# Varying a minibinder against a response regulator receiver domain

The starting design is an 86-residue minibinder that lays its fourth helix against a response regulator receiver domain-containing protein from Bacteroidota. Nothing here is measured: both the structures and the effects of mutations are computed predictions.

Target sequence: MEDRIICFLIDDDDDDQEIFSLALSNIDENIHCITANDGIDALTRLNTEDKFTPNFIFLDLNMVRMNGRECLSEIRKIPRLDSIPVIIYSTSSEQRDIMETKTLGAADYIVKPSSMALLEKRLEQVLRGYHT

Starting binder sequence: PTAMEAIRESFVLSPKDEALAQQMIDAFVAGDPERGFALMYELAESLIPKDKRTHEARIKVFNRLYRIMFHEGKRLGLSKRALRRQ

At one end of the helix, binder H55, E56, I59 and F62 meet target loops carrying T91 and K112 to S114. In the middle, binder K60, N63, R64 and R67 face the target's acidic D13, D15, D16 and E18. Farther along, binder Y66, F70 and H71 cover target I19, M116, L22 and E18, and the binder's tail reaches target N26, S115 and E120. Each round is compared with the parent sequence, the best design so far.

Round 1. What do H55K and F70M do together? Prediction: a large loss of affinity. In the parent, binder H55 rests on target T91 and hydrogen bonds to the backbone of target K112, while F70, far along the same helix, lies against target L22. The variant has no reliable pose, so its contacts cannot show which mutation matters.

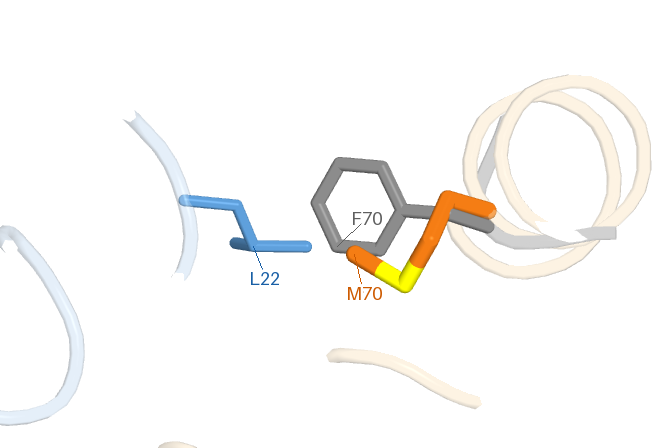
F70M near target L22, overlaid on the parent's pose, with the old side chain gray, the new one orange and target residues blue. In every panel, a dashed line is a polar contact in that particular model; the text follows the consensus of the predictions, so the two can differ.

Round 2. What about H55K alone? Prediction: affinity again decreases sharply, and the binder cannot be placed with confidence. This mutation is enough for a large predicted loss without F70M. A flexible, charged lysine probably cannot reproduce the histidine ring's combination of packing and backbone hydrogen bonding.

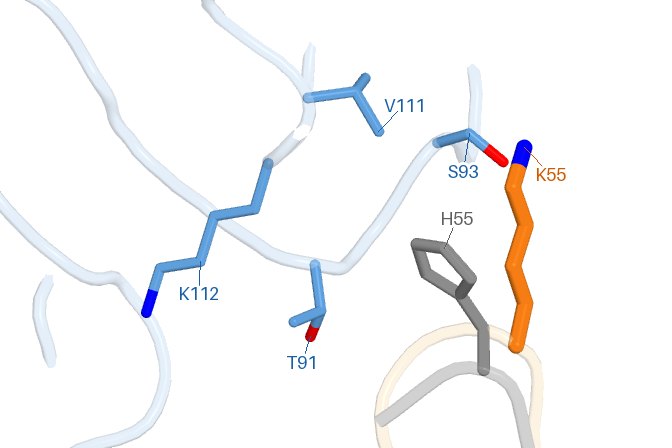
H55K beside target T91, S93, V111 and K112.

Round 3. How does the binder respond to I59M and R84K? Prediction: the effect is strongly negative. Binder I59 nestles among target T91, K112, P113 and S114, while R84 in the tail touches target N26 and forms a salt bridge with target E120. Methionine stays hydrophobic and lysine stays positive, so shape or reach may be at issue, but there is no dependable pose to check.

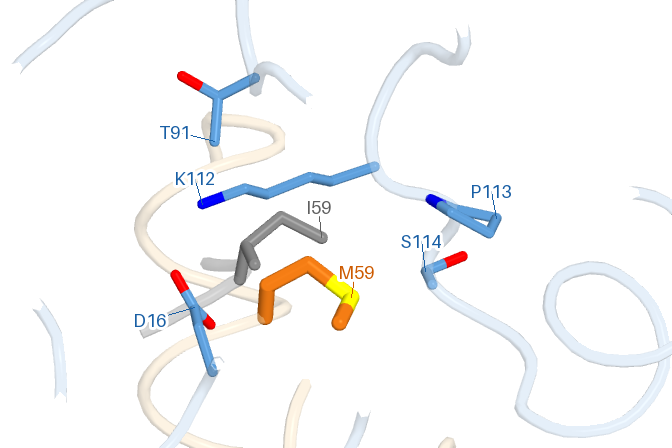
I59M among target D16, T91, K112, P113 and S114.

Round 4. What follows from K60N with R64H? Prediction: the pair is very harmful. In the parent, these helix residues form salt bridges with target D13 and D15, respectively. The variant's placement is uncertain, though trading two positive charges for largely neutral side chains plausibly reduces attraction to this acidic patch.

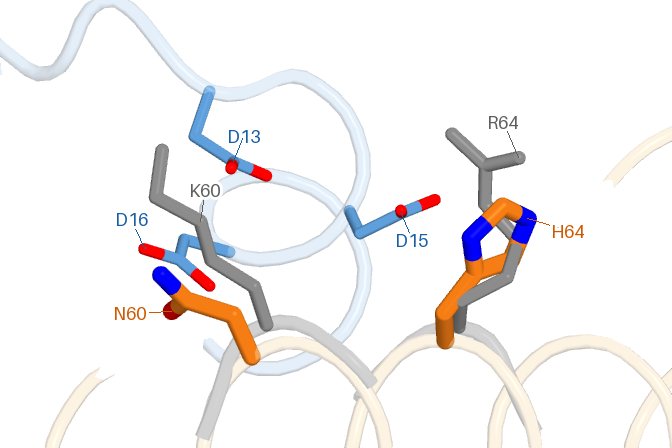
K60N and R64H overlaid on the parent's pose, near target D13, D15 and D16.

Round 5. What does I59V do by itself? Prediction: a large gain in affinity. Valine, one carbon smaller, keeps contact with target T91 and K112 but lets go of target P113 and S114. Elsewhere, Y41 in the binder's third helix gains a hydrogen bond to the backbone of target S114, and binder K60 loses its salt bridge to target D13. The smaller side chain may let the helix settle more comfortably against the loops. I59V joins the parent sequence.

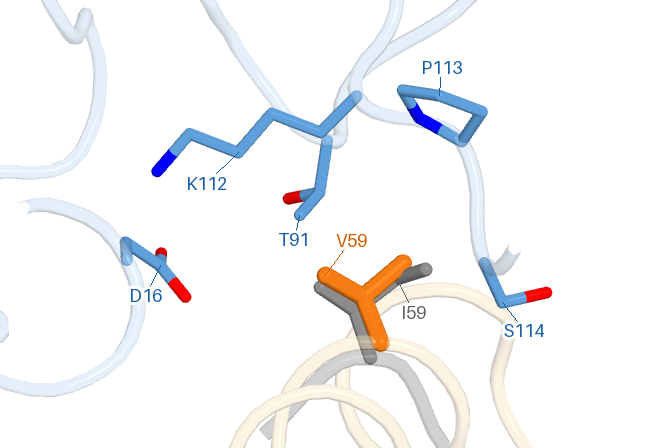
I59V among target D16, T91, K112, P113 and S114.

Round 6. How do K60R and F62Y fare on this parent? Prediction: affinity decreases steeply. Binder K60 now only grazes target D13, whereas F62 lies against target S114 and S115. Both replacements are larger and might crowd the loops, but without a trustworthy pose the cause remains open.

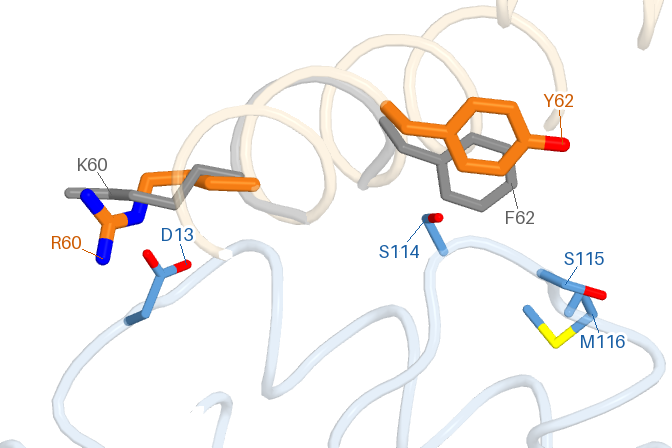
F62Y and K60R overlaid on the parent's pose, near target D13, S114, S115 and M116.

Round 7. What happens with F62N and Y66T? Prediction: essentially no change, so the parent stays. Binder N62 only brushes target S114, and T66 keeps the tyrosine's contact with target I19 but not M116. Binder Y41 trades its hydrogen bond for contact with target S115, K60 regains its salt bridge to target D13, and R84 hydrogen bonds to the backbone of target N26. These adjustments may offset the removal of two aromatic rings.

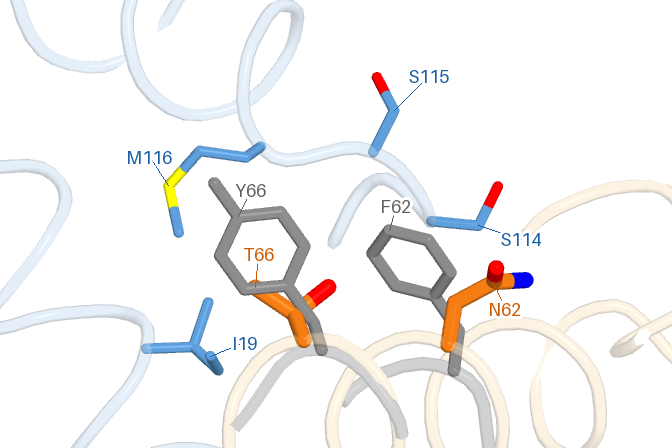
Y66T and F62N with target I19, S114, S115 and M116.

Round 8. What is the effect of F70Y plus R85E? Prediction: affinity increases. Binder Y70 covers target L22 as phenylalanine does. In the tail, R85 has no lasting target contact, but E85 hydrogen bonds to target S115 and rests on target A117. Binder Y41 loses its hydrogen bond to target S114. The new tail contacts are a plausible explanation, although neither mutation is tested alone. Both are carried forward.

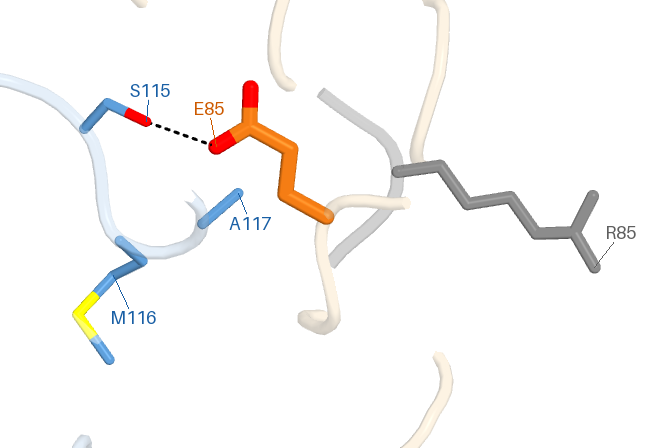
R85E beside target S115, M116 and A117.

Round 9. What does the charge reversal R64D do? Prediction: a large loss. Binder R64 lies against target D15 and forms a salt bridge with it. Aspartate would put a negative charge opposite another, so repulsion is a likely reason that no reliable pose emerges.

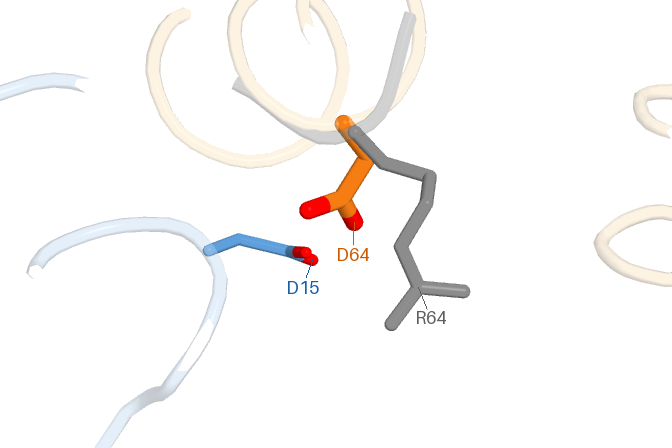
R64D overlaid on the parent's pose, next to target D15.

Round 10. How about N63L with Y70V? Prediction: the effect is strongly negative. Binder N63 hydrogen bonds to target D16 and touches target I19, while Y70 covers target L22. Leucine's side chain cannot make that bond, and valine may be too short to replace the ring. Either could matter, and the variant's pose is too uncertain to tell.

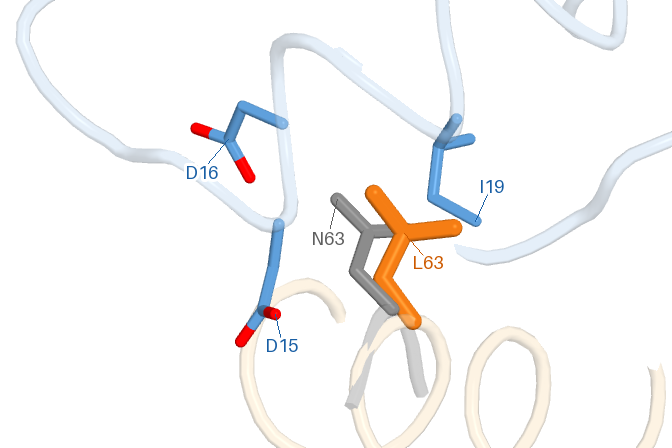
N63L overlaid on the parent's pose, near target D15, D16 and I19.

Round 11. What comes of H55I? Prediction: the mutation is very harmful. Isoleucine still touches target T91, but the hydrogen bond to the backbone of target K112 is gone. Hydrophobic contact alone appears insufficient at this end of the helix.

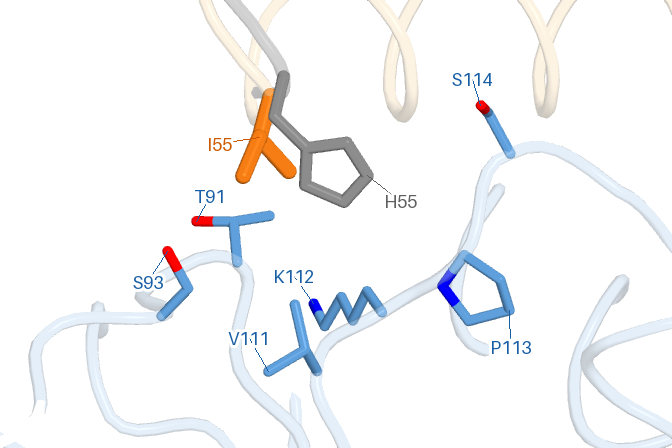
H55I with target T91, S93 and V111 to S114.

Round 12. What does Y41M do in the binder's third helix? Prediction: it is harmless but brings no gain, and is not kept. In this parent Y41 only skims target S114 and S115, and methionine makes no lasting contact, so there seems to be little to lose.

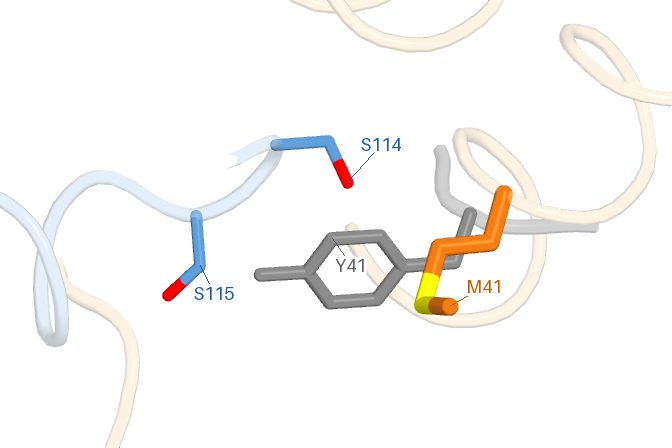
Y41M near target S114 and S115.

Round 13. How do H55Q and R64H combine? Prediction: a loss, though milder than those with lysine or isoleucine at 55. Binder Q55 keeps the hydrogen bond to the backbone of target K112 but loses contact with target T91. Binder H64 still touches target D15, with a hydrogen bond replacing the salt bridge. Each preserves part of the original interaction, which may limit the damage.

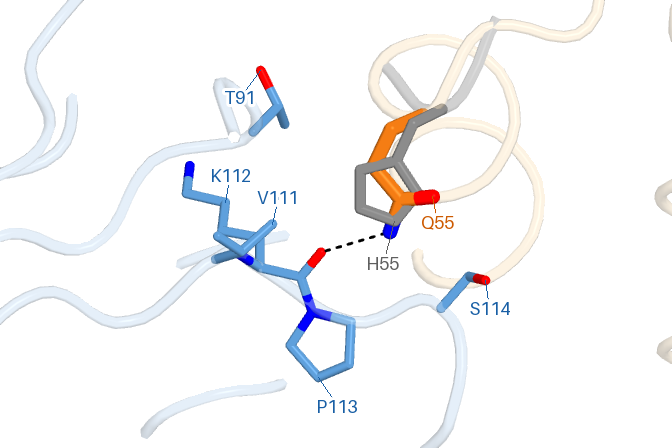
H55Q with target T91 and V111 to S114.

Round 14. What happens when F62Y is paired with L76N? Prediction: affinity decreases greatly, and no convincing pose is found. Binder F62 lies on target S114 and S115, while L76, later in the helix, has no steady contact with the target. Both variants containing F62Y fare badly, casting suspicion on its added hydroxyl, but L76N could also disturb the binder's own fold.

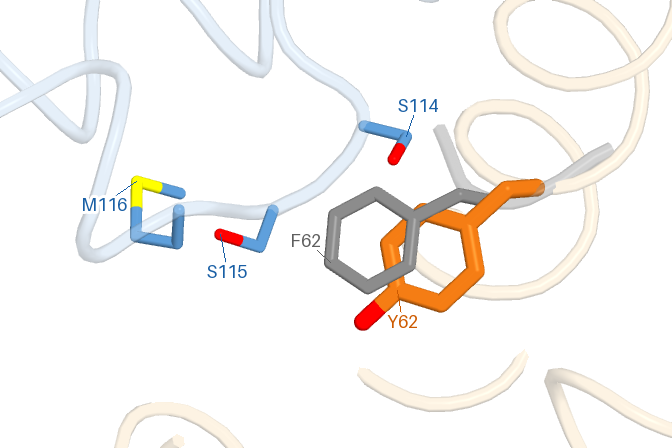
F62Y beside target S114, S115 and M116.

Round 15. What about E56Y with F62S? Prediction: the effect is about neutral, and the parent is unchanged. Binder Y56 rests on target T91 as glutamate does. Binder S62 gives up contact with target S115 but touches target S114 and hydrogen bonds to its backbone. Meanwhile, binder Y41 reaches target S115, and K60 forms a salt bridge with target D16 while approaching the like-charged target K112. These changes may roughly cancel.

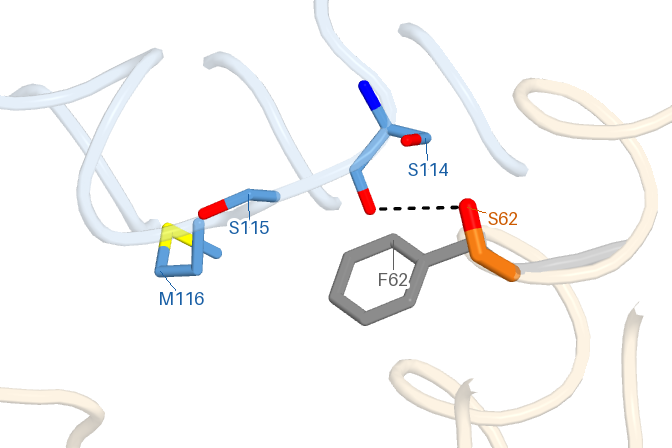
F62S beside target S114, S115 and M116.

Round 16. Where do V59L and K60R lead? Prediction: to a large loss. In this parent, V59 contacts target T91, K112 and S114, of which leucine retains only K112. Binder R60 turns a glancing contact into salt bridges with target D13 and D16, but also sits near the positive target K112. Poorer fit at 59, repulsion at 60, or both may outweigh the new bridges.

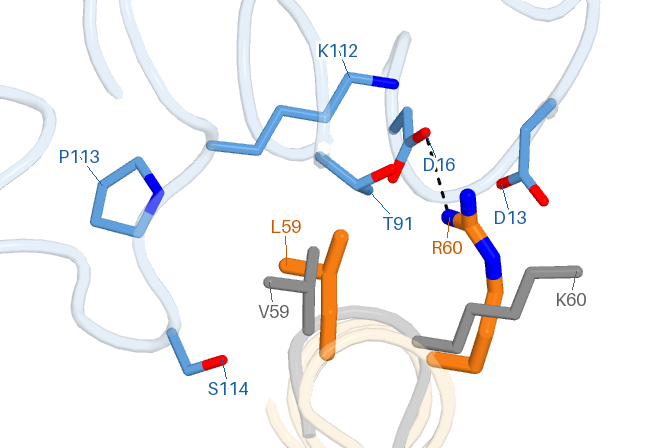
V59L and K60R with target D13, D16, T91 and K112 to S114.

Round 17. What do F62N and R67L do together? Prediction: the pair is helpful. Binder R67 touches target D14, D15 and E18, with salt bridges to the latter two. Leucine gives up the bridges and lies against target D15, E18 and I19. Binder N62 touches target S114, leaving target S115 to binder Y41. Also lost are binder R64's packing against target D15, R84's against target N26, and E85's hydrogen bond to target S115. Leucine's hydrophobic contact with target I19 may explain the predicted gain, but neither mutation is isolated. Both are kept.

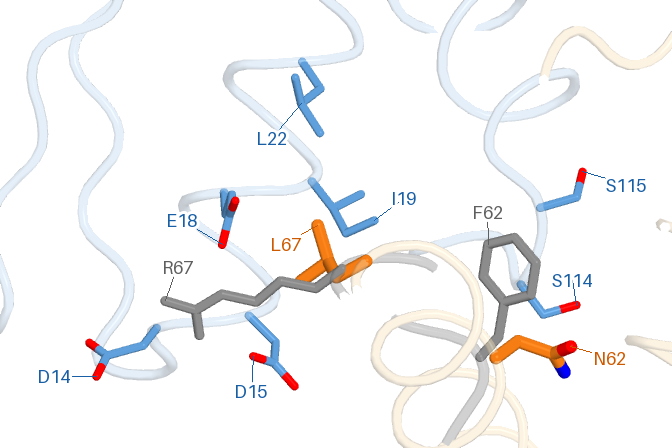
R67L and F62N with target D14, D15, E18, I19, L22, S114 and S115.

The best design overall is the round 17 variant, carrying I59V, F62N, R67L, F70Y and R85E. Its interface is modelled with confidence, and it shows a large predicted gain over the start.

Final binder sequence: PTAMEAIRESFVLSPKDEALAQQMIDAFVAGDPERGFALMYELAESLIPKDKRTHEARVKVNNRLYLIMYHEGKRLGLSKRALREQ

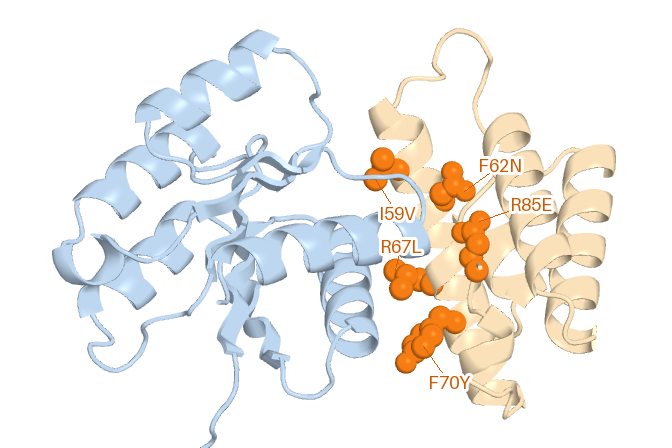
The final complex, with the target pale blue, the binder pale orange and side chains that differ from the start as orange spheres.

Against this target, the predictions favor a helix anchored at the loops around target T91 and K112. Binder position 55 does best with histidine, which both packs and hydrogen bonds, and position 59 with a small, branched valine. Facing the acidic patch, the favored design has N63 hydrogen bonding to target D16 and a positive R64 paired with target D15. Not every acid needs a countercharge: binder L67, Y66 and Y70 together cover the target's hydrophobic I19, M116 and L22. Binder H71 hydrogen bonds to target E18, and the tail's R84 and E85 meet target E120 and A117.

Binder positions 41, 56 and 66 look more tolerant, and 62 accepts small polar side chains in the combinations tried. The predictions argue most directly against lysine or isoleucine at 55 and a negative charge at 64. Side chains larger than valine at 59 also look unfavorable, as do tyrosine at 62, arginine at 60 and leucine at 63, although most of that evidence comes from paired mutations.